The target was a 2Fe-2S ferredoxin-type domain-containing protein from Spirochaetota.

Target sequence: MIIDITVNNVLKQVQARSGDRLVDILRDELGLSSLQPDCRCGKCGRCFVFMDSRLVHSCLVPAFKAKGSTIGTYESIAESADAREILFAFEKAQCVPCAFCKTSKVMAVADLLARNPLPGKEEILDQLDMVSCSCSDPATLVDAVGIAAEMRNKRKFNRADK

Starting antibody Fv, numbered sequentially along each chain: VH: EVKLEESGGGLVQPGGSMKLSCVASGITFSENILSWVRQSPEKGLEWVAEIRTKTNNYATHYAASVKGRFTISRDDSKSSVYLQMNNLRPEDTGIYYCTTESLRKPGMNYWGQGTSLTVSS VL: DIVLTQSPASLAVSLGQRATISCRASESRGFSSTIFINWFQQRPGQPPKLLIYATDILQSGVPARFSGSGSGTDFSLNIHPMEEDDTAMYFCQQESAFTRTFGGGTKLEIK

Co-folded model of the target and the binder:
Amino acid sequence: MIIDITVNNVLKQVQARSGDRLVDILRDELGLSSLQPDCRCGKCGRCFVFMDSRLVHSCLVPAFKAKGSTIGTYESIAESADAREILFAFEKAQCVPCAFCKTSKVMAVADLLARNPLPGKEEILDQLDMVSCSCSDPATLVDAVGIAAEMRNKRKFNRADK
Amino acid sequence: EVKLEESGGGLVQPGGSMKLSCVASGITFSENILSWVRQSPEKGLEWVAEIRTKTNNYATHYAASVKGRFTISRDDSKSSVYLQMNNLRPEDTGIYYCTTESLRKPGMNYWGQGTSLTVSS
Amino acid sequence: DIVLTQSPASLAVSLGQRATISCRASESRGFSSTIFINWFQQRPGQPPKLLIYATDILQSGVPARFSGSGSGTDFSLNIHPMEEDDTAMYFCQQESAFTRTFGGGTKLEIK
């Protein structure tokens, strides 16, 4: 089956076979190397994408279900102001993600801040529980998200007014 | 208004010791990272040490050139940060600035006027 | 330890023209960590003042004629248009989780 998907703002036509998962198409057919599936059961966060603006585990999405959807991967998010602010916040709070969880944590934080620009401690920790990695202390993760939120709010508020 | 006042500088012989102090006002001291930065004509600006907040268990970090000789500490009840300097060398000569920055509000960075240290025989 | 090399060491710029100061890091941090550069201005007899943090974010109260850019190991500070009050020393600083290092400084003058 040939399906149309918009990946990082570029329309693509791909062959979707009955056993194919979205992550496999994105990584193997389209060369999106930020996707590093590990668990393939929705626990590690290493296959996160935005599908129609919702954070999903692309390893759990059958390829044919992506027909007509808009997909955002880390490759496109990494160049955004949001991602730069999140990465800076991780440095500042001394909770820099390891190589295995960096993309997962950046994607999870970006999703959270897009939905709630002023998240509370419980929301932050609940969101980051979607990422199977213990390389950072919970208190420093809360600080990092708070720093990123402050930077994002300042950028958007300064555009509007004082 | 934020104000940082350093004290304790002066003239000291090589091998001697000196303790610098910095008192801060106009900030929420406990939420700020405190640092010492020194300046000399020969080396320009050189970061010396930092001490983090309670969230990081007051973790300390040092430049390689001072590690083992200098100790940074803080007393949040007195809004003060300290630099104990032992086994001083002539290359430690310079102006020592106390600096602070907010952990949660990037860009809120403040410097004192500095205190002069001269290590000379 | 990341060594920052600033160039030029001294720069003279006519009023209204563009001044560009370069800062180069001795190594890239790779996938796990990104180099972020802060820029400081120091006028004679004064402590340094933060102009730009996180490579390209302008500090509150700093005129928009200052801008920062760069990625990887190559970074720059731009001043346009150059004004009389911009005569000062300029320092880049790398900020990482555990260490901070400064560039050697650039003296900027009106000419």

Nothing was measured at the bench; all structures and effects on binding were predicted by a model.

With light-chain F31E, predicted binding went up. The phenylalanine, in CDR-L1, had rested against target A99 and K102, whereas the glutamate found no lasting partner. The old contacts were evidently dispensable, though their loss did not explain the gain. This variant became the template.

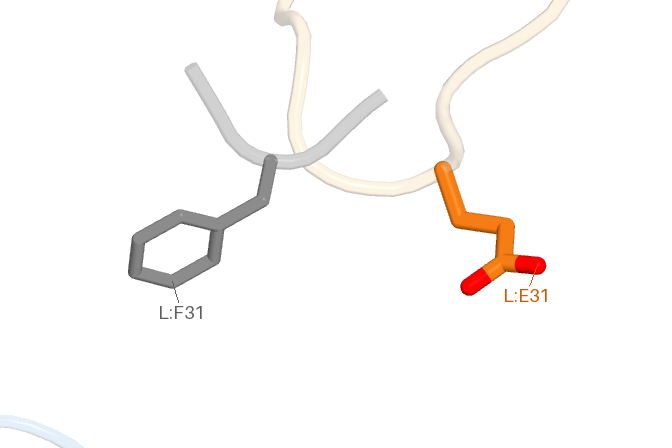
Light-chain F31E, with the old binder laid onto the new pose, the old side chain gray and the new one orange; target residues, blue in the close-ups, are too distant to appear here. Dashes in these pictures mark polar contacts in a single prediction; the discussion ignores those that don't recur across predictions.

Relative to the template, light-chain F36A greatly weakened the predicted association. This CDR-L1 ring had lain against target L87 and F88, a hydrophobic patch on a helix, and with alanine the complex could no longer be modelled reliably. A methyl group was probably too small to cover the patch. The template kept F36.

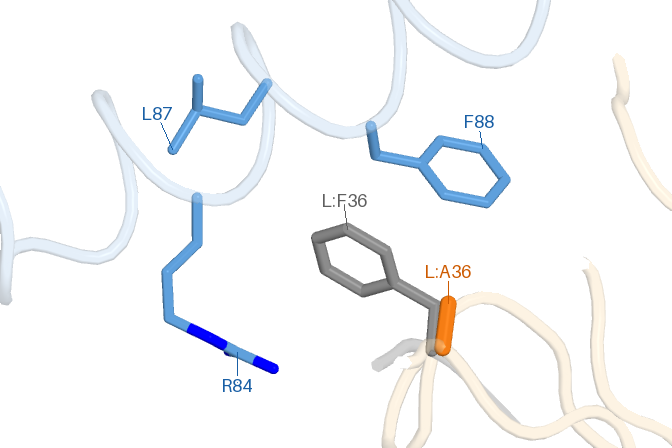
Light-chain F36A near target R84, L87 and F88, with the variant laid onto the earlier design's pose.

Taken together, heavy-chain I33V and P106F appeared to disfavor binding in the model. In CDR-H1, I33 had grazed target K92, and the shorter valine lost that touch. In CDR-H3, P106 had met target I147 and M151, but phenylalanine kept only M151. Heavy-chain L103 also came away from target K92 and D143, while heavy-chain T55 gained target T140. The ring may have unsettled CDR-H3, but neither swap was tested alone, and both were dropped.

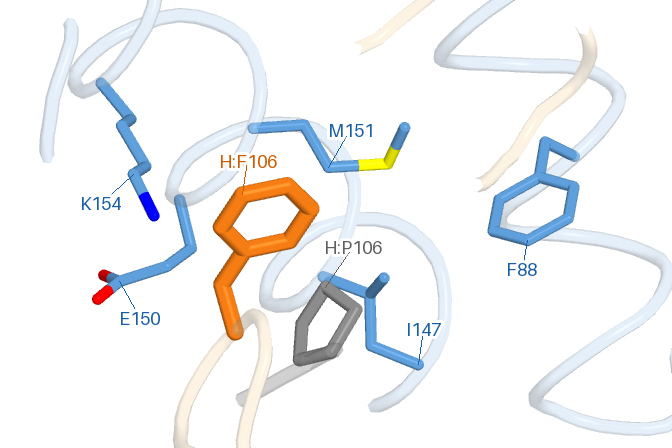
Heavy-chain P106F among target F88, I147, E150, M151 and K154.

When heavy-chain S102G was combined with light-chain T55A, predicted binding fell sharply. S102, in CDR-H3, had made no regular contact with the target, and T55, in CDR-L2, had only brushed target R84. The variant had no dependable pose, a result such sparse contacts could not explain. Glycine may have loosened CDR-H3, or the threonine may have supported its own loop. The template was unchanged.

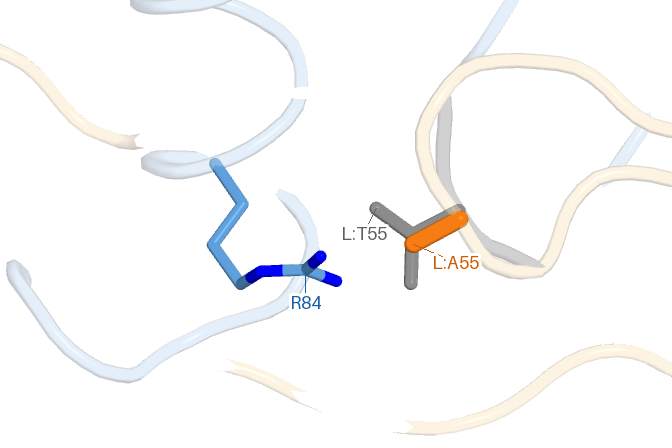
Light-chain T55A near target R84, with the variant laid onto the earlier design's pose.

Compared with the template, light-chain Y53A left the predicted association much weaker. This framework tyrosine had made only glancing contact with target F88, M151 and K154, yet without it the binder's placement became uncertain. A large ring beside the binding loops can brace them as well as shield a nonpolar surface, so its direct contacts may have understated its role. Y53 was retained.

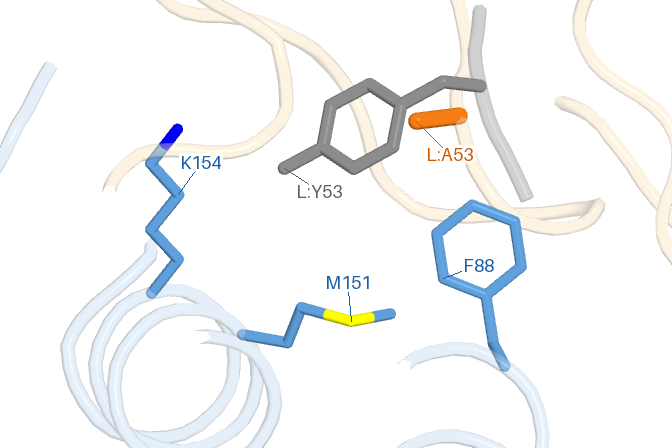
Light-chain Y53A beside target F88, M151 and K154.

Taken on its own, heavy-chain R104N appeared strongly to disfavor modelled binding. The CDR-H3 arginine had leaned against target D143 and formed a salt bridge with it; the variant gave no trustworthy complex. Asparagine can donate hydrogen bonds, but it lacks the reach and positive charge that probably mattered here. The swap was discarded.

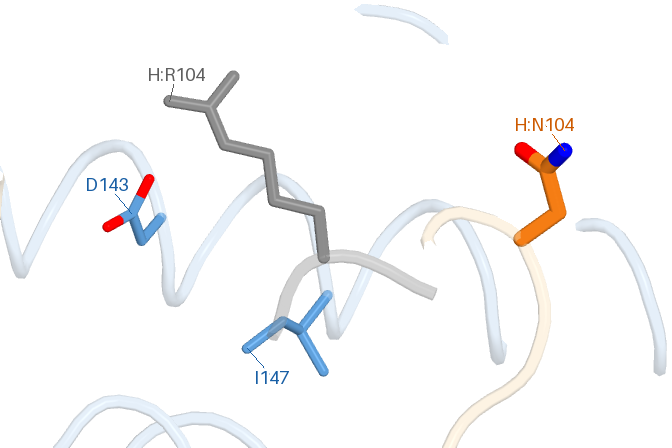
Heavy-chain R104N near target D143 and I147, with the variant laid onto the earlier design's pose.

With heavy-chain L103F, predicted binding went down steeply. The CDR-H3 leucine had nestled among target K92, D143 and I147, where two helices come together, and the phenylalanine variant could not be placed with confidence. Both side chains are hydrophobic, so shape was the likely difficulty: a broad, rigid ring may not fit a recess that suits a branched chain. Leucine stayed.

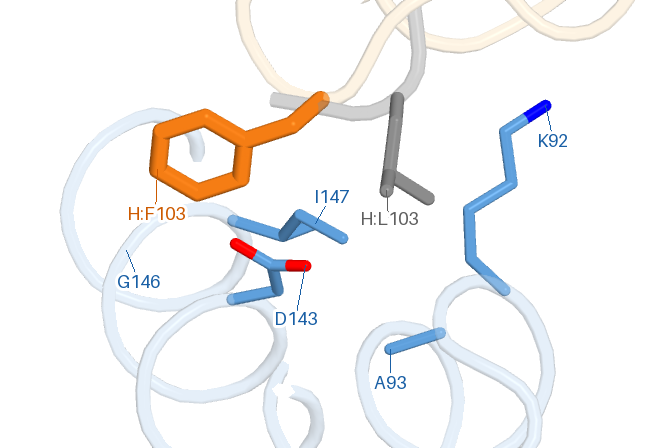
Heavy-chain L103F among target K92, A93, D143, G146 and I147, with the variant laid onto the earlier design's pose.

Relative to the template, heavy-chain R104D severely weakened the predicted association. It replaced the positive partner of target D143 with another carboxylate, and no reliable pose emerged. Repulsion may have contributed, but neutral asparagine had also fared badly, so loss of the long cationic side chain was the simpler explanation for both. R104 remained.

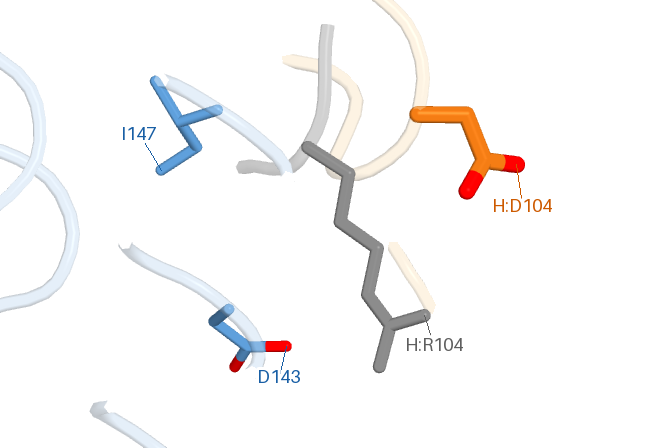
Heavy-chain R104D near target D143 and I147, with the variant laid onto the earlier design's pose.

As a set, heavy-chain P106L with light-chain S32E and S96P appeared to favor binding in the model. L106 kept the proline's contacts with target I147 and M151 and extended to K92 and E150. It also made a backbone hydrogen bond to E150; unlike proline, leucine has an amide hydrogen to offer. In CDR-L3, S96 had skimmed target E91, whereas P96 fitted against F88, E91 and K92. Position 32, in CDR-L1, had no consistent contact before or after.

Elsewhere, light-chain R29 formed a salt bridge with target E91, light-chain F36 reached target M151, and heavy-chain T55 gained target T140. Contacts were lost between heavy-chain L103 and target D143 and between light-chain A54 and target F88, as was the salt bridge from light-chain D56 to target R84. Fuller coverage of the helices plausibly outweighed these losses, though no single swap could be credited. All three entered the template.

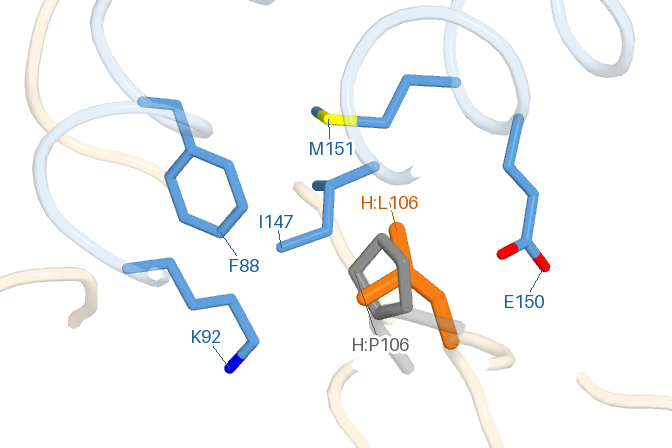
Heavy-chain P106L among target F88, K92, I147, E150 and M151.

With heavy-chain T55A and L106F plus light-chain S33F, predicted binding stayed about where it was. In CDR-H2, alanine reduced the threonine's contact with target A139 and T140 to a light touch on these and D137. F106 kept the leucine's neighbors and added target F88, but lacked the backbone hydrogen bond. In CDR-L1, F33 traded the serine's faint contact with target R84 for L87 and V96, while light-chain E32 met target K102. Gains and losses may have cancelled, and a ring at heavy-chain 106 seemed tolerable in this setting. None of the swaps was kept.

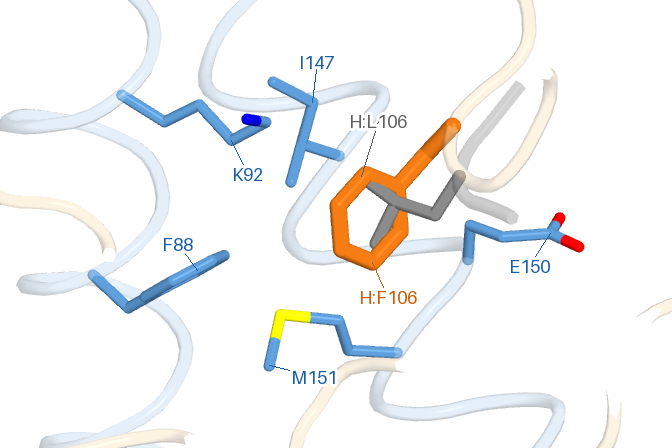
Heavy-chain L106F among target F88, K92, I147, E150 and M151.

Relative to the template, heavy-chain E101D with light-chain R29K did not appreciably alter the predicted association. The shorter acid in CDR-H3 preserved the salt bridge to target K92, while the lysine in CDR-L1 lost the arginine's bridge to target E91. This suggested that K92 could accept either acid and that the E91 pairing contributed little. The template stood.

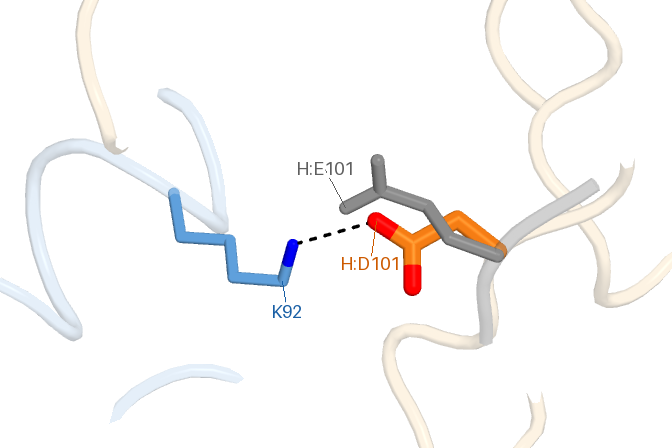
Heavy-chain E101D beside target K92.

Taken on its own, light-chain E32S appeared binding-neutral in the model. The glutamate had held no stable contact, and the restored serine only grazed target L87 and K102. The earlier S32E had therefore probably added little to the variant that introduced it. The template kept E32.

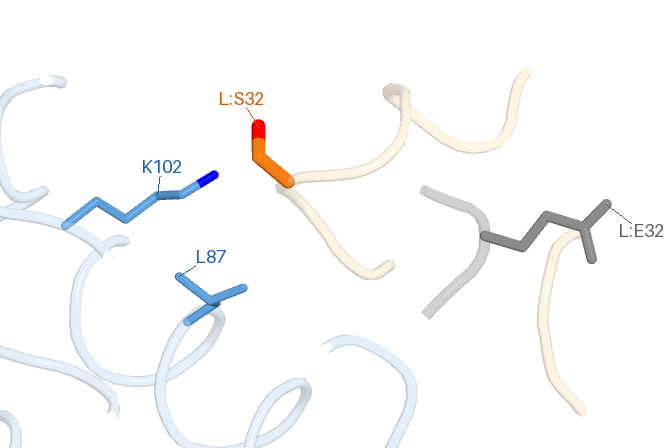
Light-chain E32S near target L87 and K102, with the old binder laid onto the new pose.

With light-chain S33G, F36E and P96G, predicted binding went down. G33 lost the serine's marginal contact with target R84. Where F36 had spanned target R84, F88 and M151, glutamate met only F88, and G96 retained just a trace of the proline's contacts, at target E91. Light-chain E95 also lost target F88, although light-chain A97 gained a backbone hydrogen bond to target Q94. Thinner nonpolar cover around F88 was a likely cause, in keeping with F36A, but the glycines may also have slackened their loops. All three swaps were set aside.

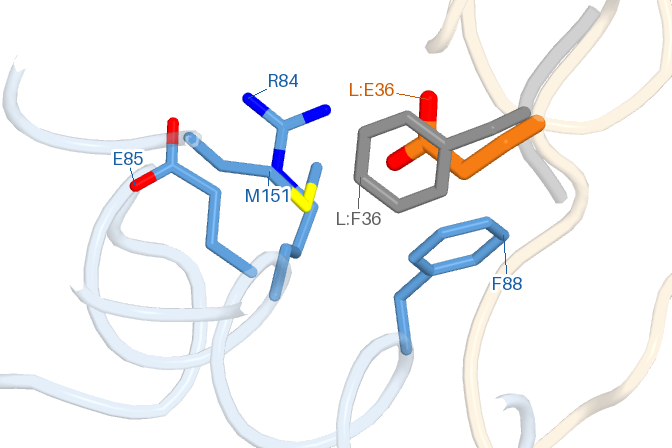
Light-chain F36E among target R84, E85, F88 and M151.

Relative to the template, light-chain E32S with T34V strengthened the predicted association. S32 merely brushed target K102, where the glutamate had had no partner. T34, also in CDR-L1, had made no lasting contact, but valine settled against target R84, L87 and F88. Since E32S alone had been neutral, the gain most likely came from V34. Valine resembles threonine with a methyl in place of the hydroxyl, which would suit this hydrophobic patch. Both swaps were carried forward.

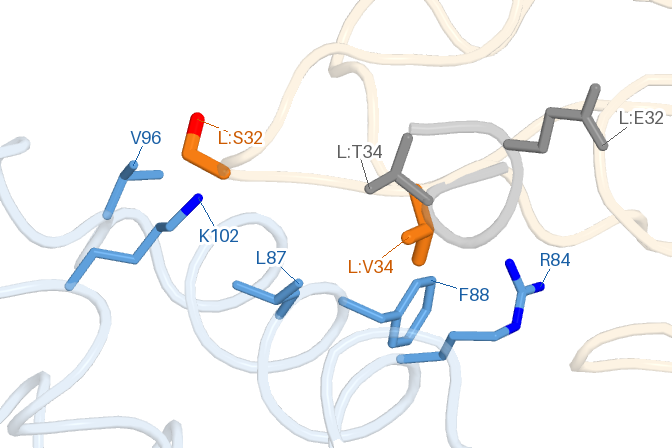
Light-chain T34V and E32S with target R84, L87, F88, V96 and K102.

This variant was the best overall, with a confidently modelled interface and far better predicted binding than the starting design. It differed from the start by heavy-chain P106L and light-chain F31E, T34V and S96P.

Final sequence: VH: EVKLEESGGGLVQPGGSMKLSCVASGITFSENILSWVRQSPEKGLEWVAEIRTKTNNYATHYAASVKGRFTISRDDSKSSVYLQMNNLRPEDTGIYYCTTESLRKLGMNYWGQGTSLTVSS VL: DIVLTQSPASLAVSLGQRATISCRASESRGESSVIFINWFQQRPGQPPKLLIYATDILQSGVPARFSGSGSGTDFSLNIHPMEEDDTAMYFCQQEPAFTRTFGGGTKLEIK

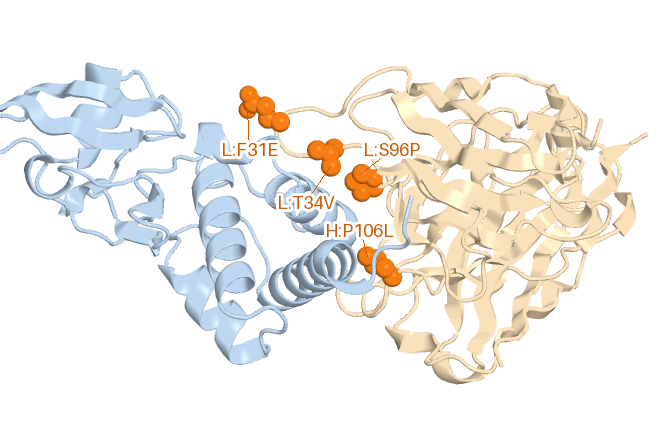
The whole final complex, with the target pale blue, the binder pale orange and the side chains that differ from the start as orange spheres.

The predictions favored nonpolar cover for the target's helical face. Around target L87 and F88, this meant an aromatic ring at light-chain 36, valine at 34 and, less certainly, proline at 96. Toward target I147 and M151, it meant leucine at heavy-chain 103 and a hydrophobic residue at 106, where leucine also allowed a backbone hydrogen bond to target E150. Light-chain Y53, which finally hydrogen-bonded to target K154, was best preserved.

Among charged residues, the predictions favored heavy-chain R104 opposite target D143. Target K92 was paired with light-chain E95 and an acid at heavy-chain 101, while heavy-chain R52 hydrogen-bonded to its backbone; of these partners, only position 101 was varied. Light-chain 31 did not need its ring, and light-chain 32 accepted serine or glutamate. The changes to avoid, on the model's evidence, were truncating light-chain F36 or Y53, putting a ring at heavy-chain 103, and replacing heavy-chain R104 with a short neutral or acidic residue. Glycines in the binding loops and a charge at light-chain 36 also warranted caution, though they were tried only alongside other swaps.